# A nanobody against a carrier domain-containing protein

The surface covered by this nanobody was a largely helical face of a carrier domain-containing protein from Pseudomonadota, with nonpolar side chains in the middle and charged ones at the edges. All structures and binding changes described here were computed, and none was measured.

Target sequence: MDISEITERTQKVLGEVGALGVAIETVGENDDLYEAGLTSRASVNVMLALEDEFDIEFPDDMLNRHMFQSISSIRDGISTILEEDS

Starting nanobody: QVQLQESGGGLVQAGGSLRLSCAVSGSSLSLPIMDWYRQAPGKQRELVASLAVLAPISYADSVKGRFTITRDNAKNTVYLQMNSLKPEDTAVYYCHALFLSRLGGPTLYDYWGQGTQVTVSS

Predicted complex (target, then binder):
Amino acid sequence: MDISEITERTQKVLGEVGALGVAIETVGENDDLYEAGLTSRASVNVMLALEDEFDIEFPDDMLNRHMFQSISSIRDGISTILEEDS
Amino acid sequence: QVQLQESGGGLVQAGGSLRLSCAVSGSSLSLPIMDWYRQAPGKQRELVASLAVLAPISYADSVKGRFTITRDNAKNTVYLQMNSLKPEDTAVYYCHALFLSRLGGPTLYDYWGQGTQVTVSS
Repeated sequence: MDISEITERTQKVLGEVGALGVAIETVGENDDLYEAGLTSRASVNVMLALEDEFDIEFPDDMLNRHMFQSISSIRDGISTILEEDS
Repeated sequence: QVQLQESGGGLVQAGGSLRLSCAVSGSSLSLPIMDWYRQAPGKQRELVASLAVLAPISYADSVKGRFTITRDNAKNTVYLQMNSLKPEDTAVYYCHALFLSRLGGPTLYDYWGQGTQVTVSS
């Protein structure tokens, strides 16, 4: 799965589950998601929805505010997991 | 089963300090969010401070700079340090936890403590 597909599916999950209050298309890939409207509760829901979307489980050491800070940080974390599982 | 027990409330004069504790017990503890809420008589319950794994620590505007939330993982306890207390801080304070269980697939549960009274006299 290439970076473009991972990014697109990450954006889909954020738009559906993130409750950001803005269209996900207006959020740059390096923009701070919490400044864009992501709440603590929504971040947990997004994390679980991403695990379902990609059929993965995030390791505990990846689960921190820095990994979930932006679309790009989430994409890179997912890409790492998918490369290791292949 | 997760259980939350608050302690540390009481009567204090304005300008004083209190530290609330929330002891967490249970057989499995995945707690992505630990919060403090408060409810004054005749008002809706409001979020005071939130400590989360995936998000920055946050505070209600009315308590910023005066209250600090911390967590002691060794004691499985969350604290709310309340400084420069005002009569307006008088309320029942509730600990809240979001628990993630992965048994049989991921499920989220909300747990609440029974509350502890904080009274700030003028």

Residues are numbered sequentially along each chain, without an antibody numbering scheme. Each round mutated the parent, meaning the best nanobody so far, and was compared with it.

## The acidic edge and the central helix

Round 1 made Arg102Gln in CDR3, where the arginine formed salt bridges with the target's Glu51 and Glu57. Predicted affinity declined sharply from the parent. Glutamine found no steady partner, and binder Leu98 lost contact with target Val44. A shorter, neutral side chain presumably could not hold this acidic edge.

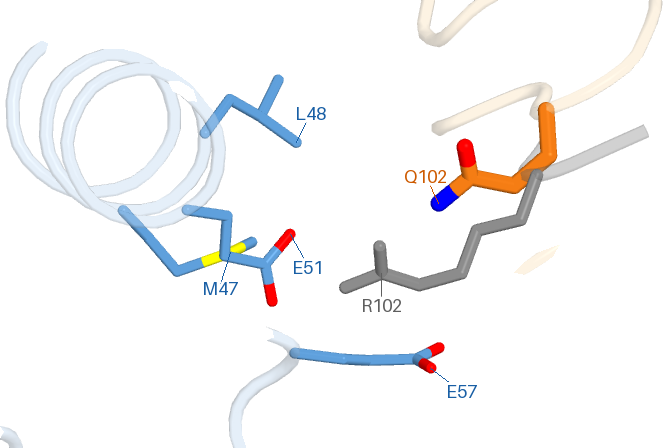
Arg102Gln near Glu51 and Glu57, with the old side chain gray, the new one orange and target residues blue. The close-ups each come from a single predicted structure, whose polar contacts are dashed; a bond that most other predictions lack is treated as absent in the text.

Round 2 introduced Pro32Met in CDR1, where proline rested against target Val44. The mutation boosted predicted binding, and the variant became the parent. Methionine touched the same valine, so the contacts did not explain the gain, although a longer, flexible side chain may have fitted more closely.

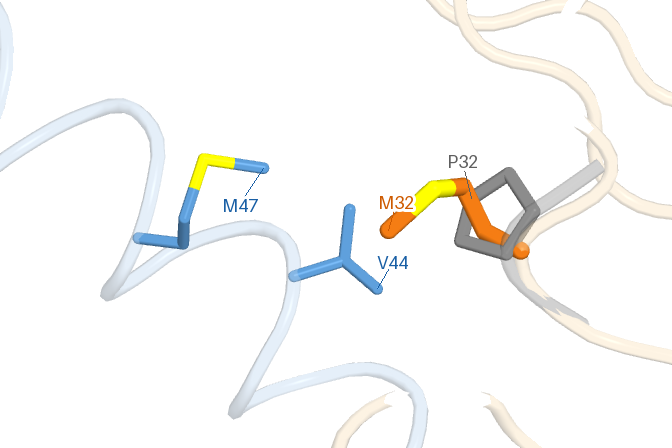
Pro32Met beside target Val44 and Met47.

Round 3 replaced that methionine, lying against target Val44, through Met32Val. Modelled binding was judged worse, and methionine stayed. Valine kept the contact but, like proline, is compact, which suggested that reach mattered here.

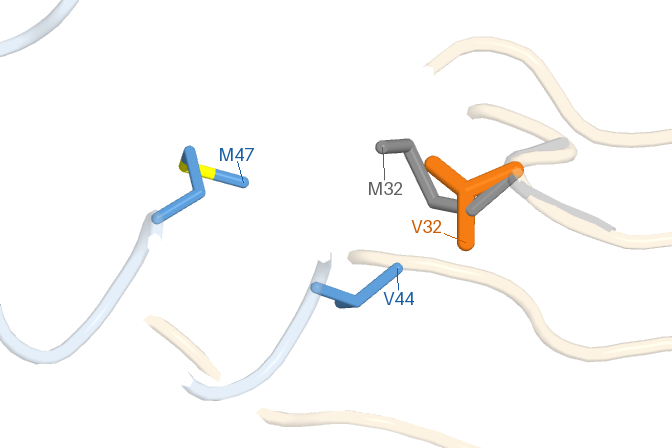
Met32Val beside target Val44 and Met47.

## CDR2 and the hollow beside the helix

Round 4 tested Ala55Ile at a CDR2 position touching target Tyr34 and Ser40. Predicted affinity showed no real departure from the parent, which was retained. Isoleucine kept both neighbors and reached target Thr39, so there was apparently room for bulk but little reward for it.

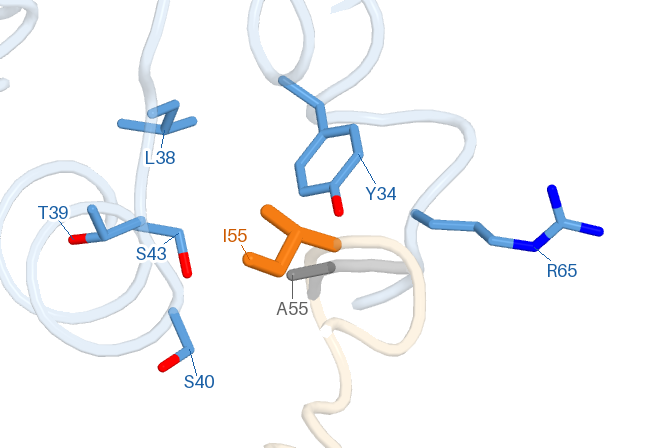
Ala55Ile near target Tyr34, Thr39 and Ser40.

Round 5 combined Asp35Asn + Leu54Ile. Asp35 had no steady target contact. Leu54 nestled in a hollow formed by target Ser43, Val44, Met47, Leu63, Asn64 and Phe68, and made a backbone hydrogen bond to target Tyr34. The pair left computed binding about as it was and was not adopted. Asn35 remained unengaged, while Ile54 preserved all of leucine's contacts, as might be expected of an equally large aliphatic residue.

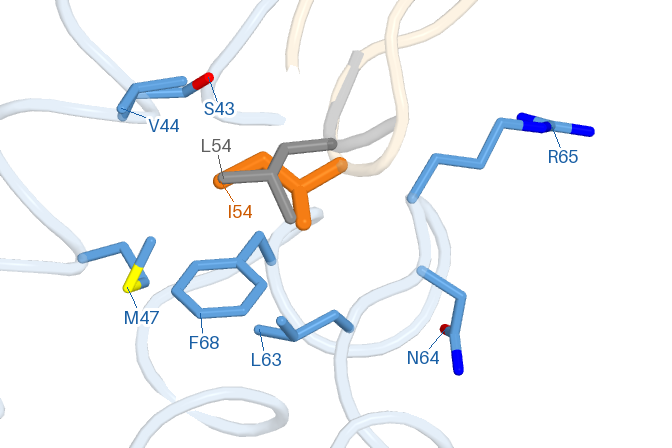
Leu54Ile among target Val44, Met47, Leu63 and Phe68.

Round 6 tried Val53Ile + Leu54Tyr. Beside Leu54 in the hollow, Val53 leaned on target Leu63 and shared a backbone-to-backbone hydrogen bond with target Arg65. Predicted binding was judged far worse. The complex could not be modelled with confidence, leaving the new contacts unknown.

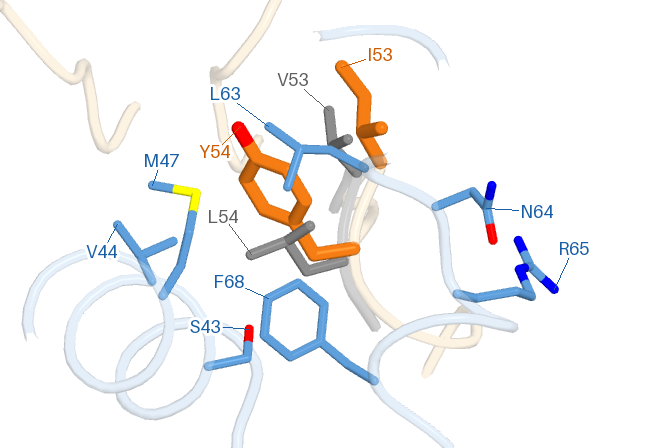
Val53Ile + Leu54Tyr near target Met47, Leu63, Arg65 and Phe68.

Round 7 changed the residue in the hollow alone, through Leu54Tyr. Predicted affinity fell far below the parent's. Tyrosine touched the same lining but lost the hydrogen bond to target Tyr34, and binder Val53 lost its hold on target Leu63 and Arg65. The ring was probably too bulky to enter without displacing the CDR2 backbone.

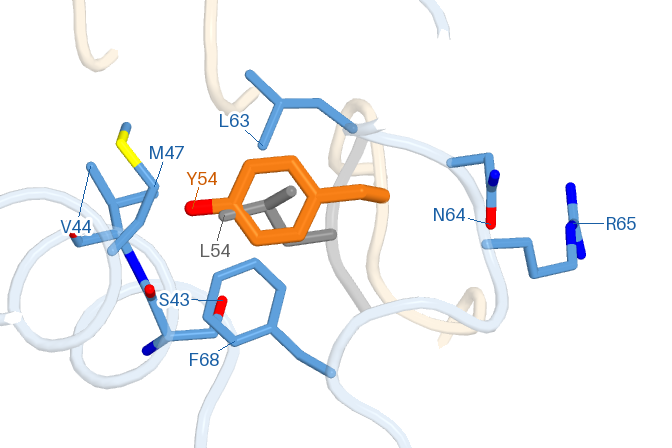
Leu54Tyr among target Val44, Met47, Leu63 and Phe68.

## CDR2 and CDR3 along the helical face

Round 8 paired Asp35Gly + Leu108Phe. Asp35 lacked a steady partner, while Leu108 in CDR3 covered target Val44 and Leu48. Together they greatly reduced predicted binding. Gly35 made no steady contact and Phe108 additionally reached target Asn45, but binder Ile33 and Leu98 both lost target Val44. The ring may have crowded them away, or glycine may have loosened the nanobody.

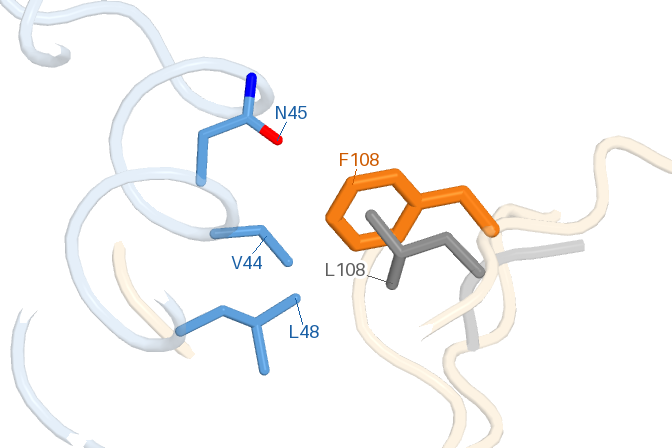
Leu108Phe against target Val44, Asn45 and Leu48.

Round 9 made Leu54Met + Ala55Lys, replacing the leucine in the hollow and the alanine beside target Tyr34 and Ser40. Modelled binding was judged worse. Met54 kept most contacts but lost target Asn64, and Lys55 added target Thr39. Either a poorer fit from unbranched methionine or the new charge could have been responsible.

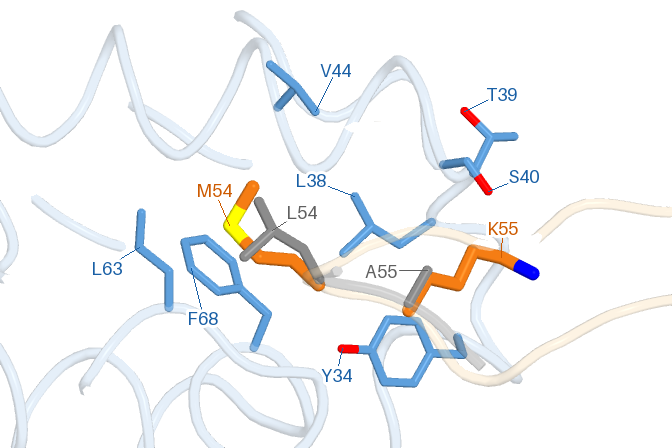
Leu54Met + Ala55Lys near target Tyr34, Thr39, Ser40, Leu63 and Phe68.

Round 10 brought Leu54Asn + Leu108Val to the hollow and the target's Val44 and Leu48 patch, respectively. Predicted affinity declined steeply. Asn54 kept the bond to target Tyr34 and gained one to Ser43, but its packing was limited to Phe68. Val108 only grazed its patch. A new hydrogen bond apparently could not repay the nonpolar contact lost at both sites.

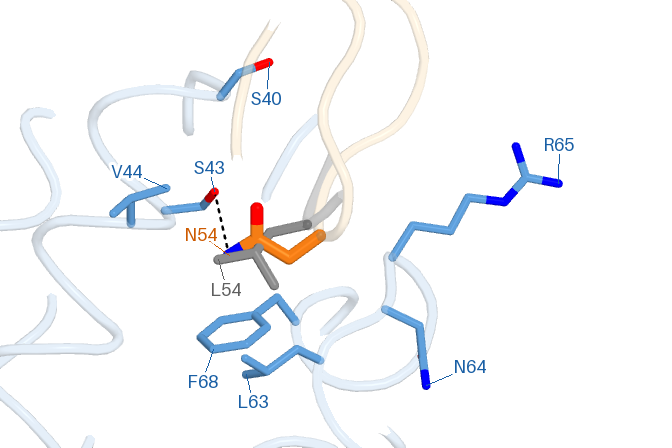
Leu54Asn near target Ser43, Val44, Leu63 and Phe68.

Round 11 introduced Ala52Asn + Pro106Ile. Ala52 in CDR2 just brushed target Ser40, and Pro106 in CDR3 lay against target Leu48. The combination reduced computed binding. Ile106 kept Leu48, and Asn52 formed hydrogen bonds to target Ser40 and Ser43. However, binder residues 53, 54 and 55 lost target Leu63, Asn64 and Ser40, respectively. Asparagine may have nudged CDR2 aside, though removing proline could also have loosened CDR3.

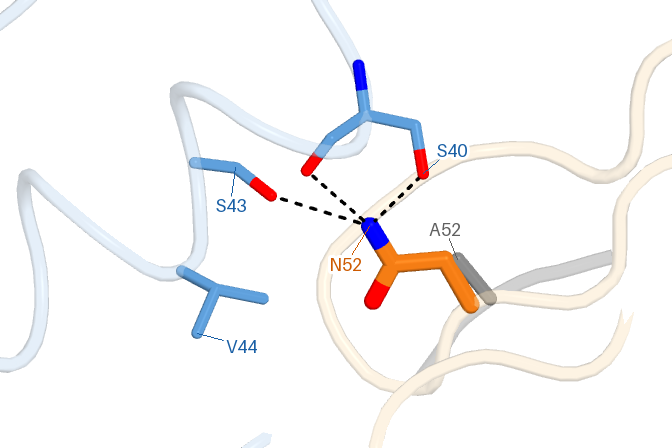
Ala52Asn near target Ser40, Ser43 and Val44.

Round 12 tested Ser50Tyr + Leu54Asn in CDR2, where Ser50 was hydrogen-bonded to target Ser40 and Leu54 filled the hollow. Predicted binding was judged much worse. The nanobody shifted, with Tyr50 hydrogen-bonding to target Tyr34 and Ser43, and Asn54 only skimming Asn64. Other contacts appeared, including some to target Ser40, but binder Met32 and Ile33 left target Val44, and Ile33 also left Arg41. Added bulk and an emptied hollow probably both encouraged the shift.

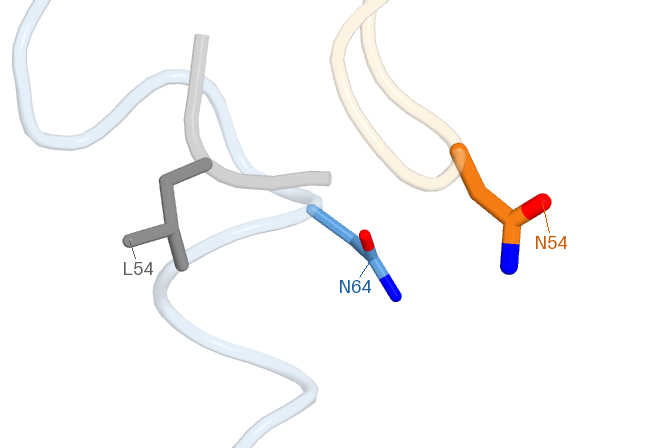
Leu54Asn near target Asn64, with the old binder laid onto the new pose.

Round 13 made Leu100Pro in CDR3, where leucine rested on target Leu48. Predicted affinity showed a large decline. Proline touched both Leu48 and Met47 on the target, but binder Ile33 lost target Arg41 and binder Leu98 lost target Val44. Proline's constrained backbone may have reshaped the loop.

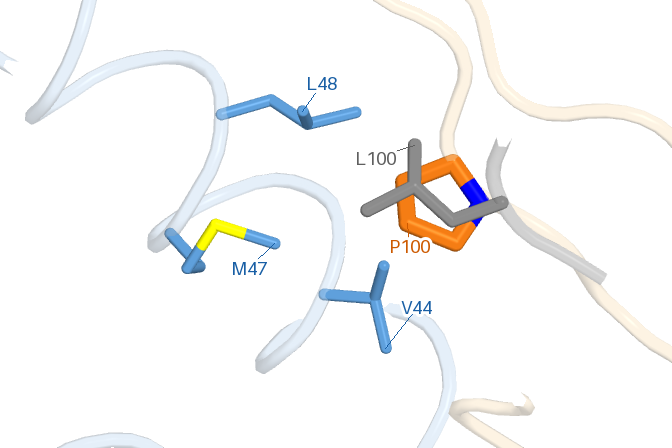
Leu100Pro near target Val44, Met47 and Leu48.

## The rim and the charged flanks

Round 14 combined Ser30Lys + Phe99Ala, in CDR1 and CDR3. Neither original residue touched the target steadily. The pair raised predicted binding, and this variant became the parent. Lys30 lightly brushed target Asp60 and Leu63, while Ala99 remained without a steady contact. Attraction to Asp60 or a change in loop shape was plausible, but the contacts explained little and neither mutation was tested alone.

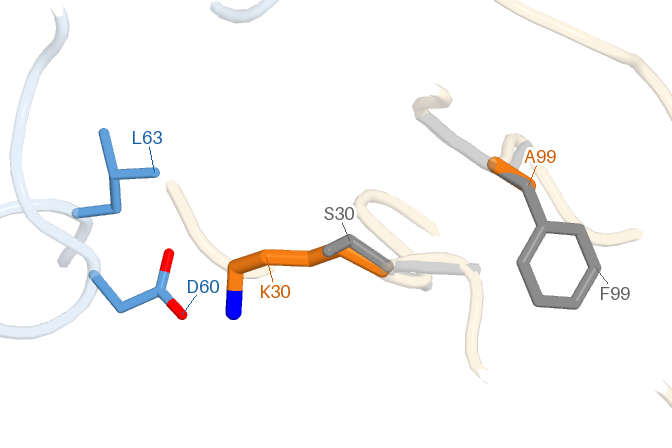
Ser30Lys + Phe99Ala, with target Asp60 and Leu63.

Round 15 tried Arg102Tyr + Asp110Trp in CDR3. Arg102 formed salt bridges with target Glu51 and Glu57, and Asp110 with target Arg41. Modelled binding was judged far worse. No reliable arrangement of the complex emerged, so any explanation was tentative, but neutral aromatic rings could not have supplied those charge pairs.

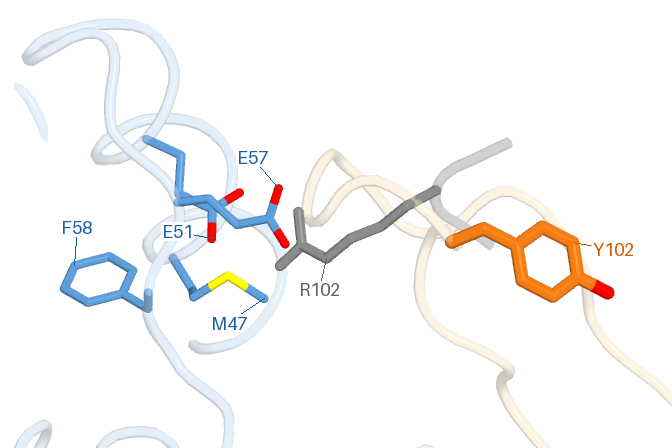
Arg102Tyr near target Glu51 and Glu57, with the variant laid onto the earlier design's pose.

Round 16 introduced Met34Ala + Thr107Lys at CDR1 and CDR3 positions without steady target contacts. Predicted affinity stayed close to that of the parent, which was kept. Neither replacement engaged the target, consistent with both positions lying outside the interface.

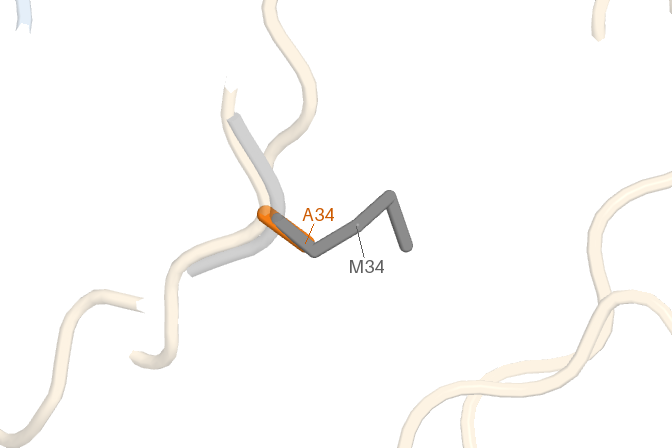
Met34Ala, with no target residue close enough to be drawn.

Round 17 paired Leu100Ala + Asp110Tyr, replacing the leucine on target Leu48 and the aspartate bridged to target Arg41. The mutations lowered predicted binding. Ala100 merely grazed target Val44, Tyr110 made only slight contact with Arg41, and binder Leu54 and Leu108 both lost Val44. Thinner packing and the missing salt bridge probably contributed, in unknown proportions.

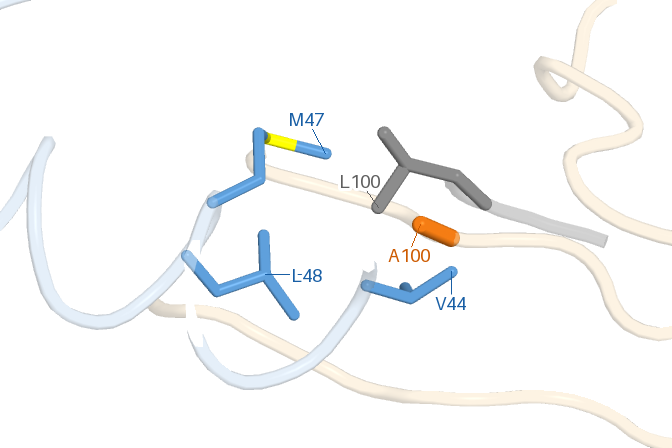
Leu100Ala near target Val44, Met47 and Leu48.

## What the target wants from a binder

The best design came from round 14 and carried Ser30Lys + Pro32Met + Phe99Ala. It was predicted to bind better than the starting nanobody, through a confidently modelled interface.

Final nanobody: QVQLQESGGGLVQAGGSLRLSCAVSGSSLKLMIMDWYRQAPGKQRELVASLAVLAPISYADSVKGRFTITRDNAKNTVYLQMNSLKPEDTAVYYCHALALSRLGGPTLYDYWGQGTQVTVSS

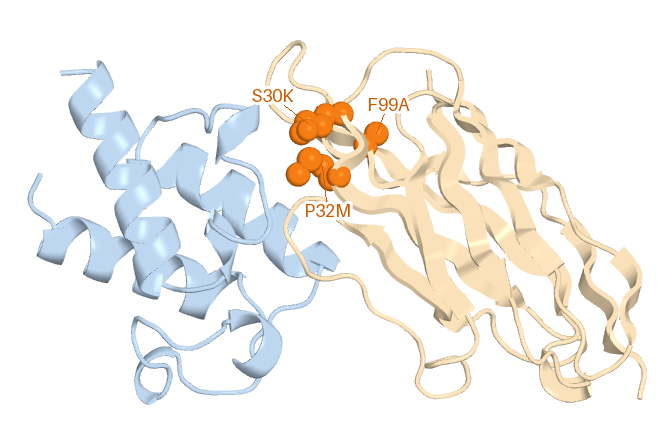
The final complex, with the target pale blue, the binder pale orange and side chains that differ from the start as orange spheres.

The predictions favored nonpolar cover over the target's Val44 and Leu48, supplied by binder Met32, Ile33, Leu98, Leu100, Pro106 and Leu108, with methionine preferred to proline or valine at position 32. In the hollow beside target Met47, Leu63 and Phe68, they favored a branched aliphatic residue, leucine or isoleucine, at binder position 54, with CDR2's backbone hydrogen bonds to target Tyr34 and Arg65 intact.

At the flanks they favored complementary charges: binder Arg102 facing target Glu51 and Glu57, and binder Asp110 facing target Arg41, although Asp110 was never changed alone. Lys30 and Ala99 were supported only as a pair.

The changes to avoid, by these predictions, were tyrosine at binder position 54, proline at 100 and loss of the charge at 102. Combinations that made position 54 polar or resized Leu108 also fared poorly. New hydrogen bonds brought no predicted gain when established packing was lost along with them.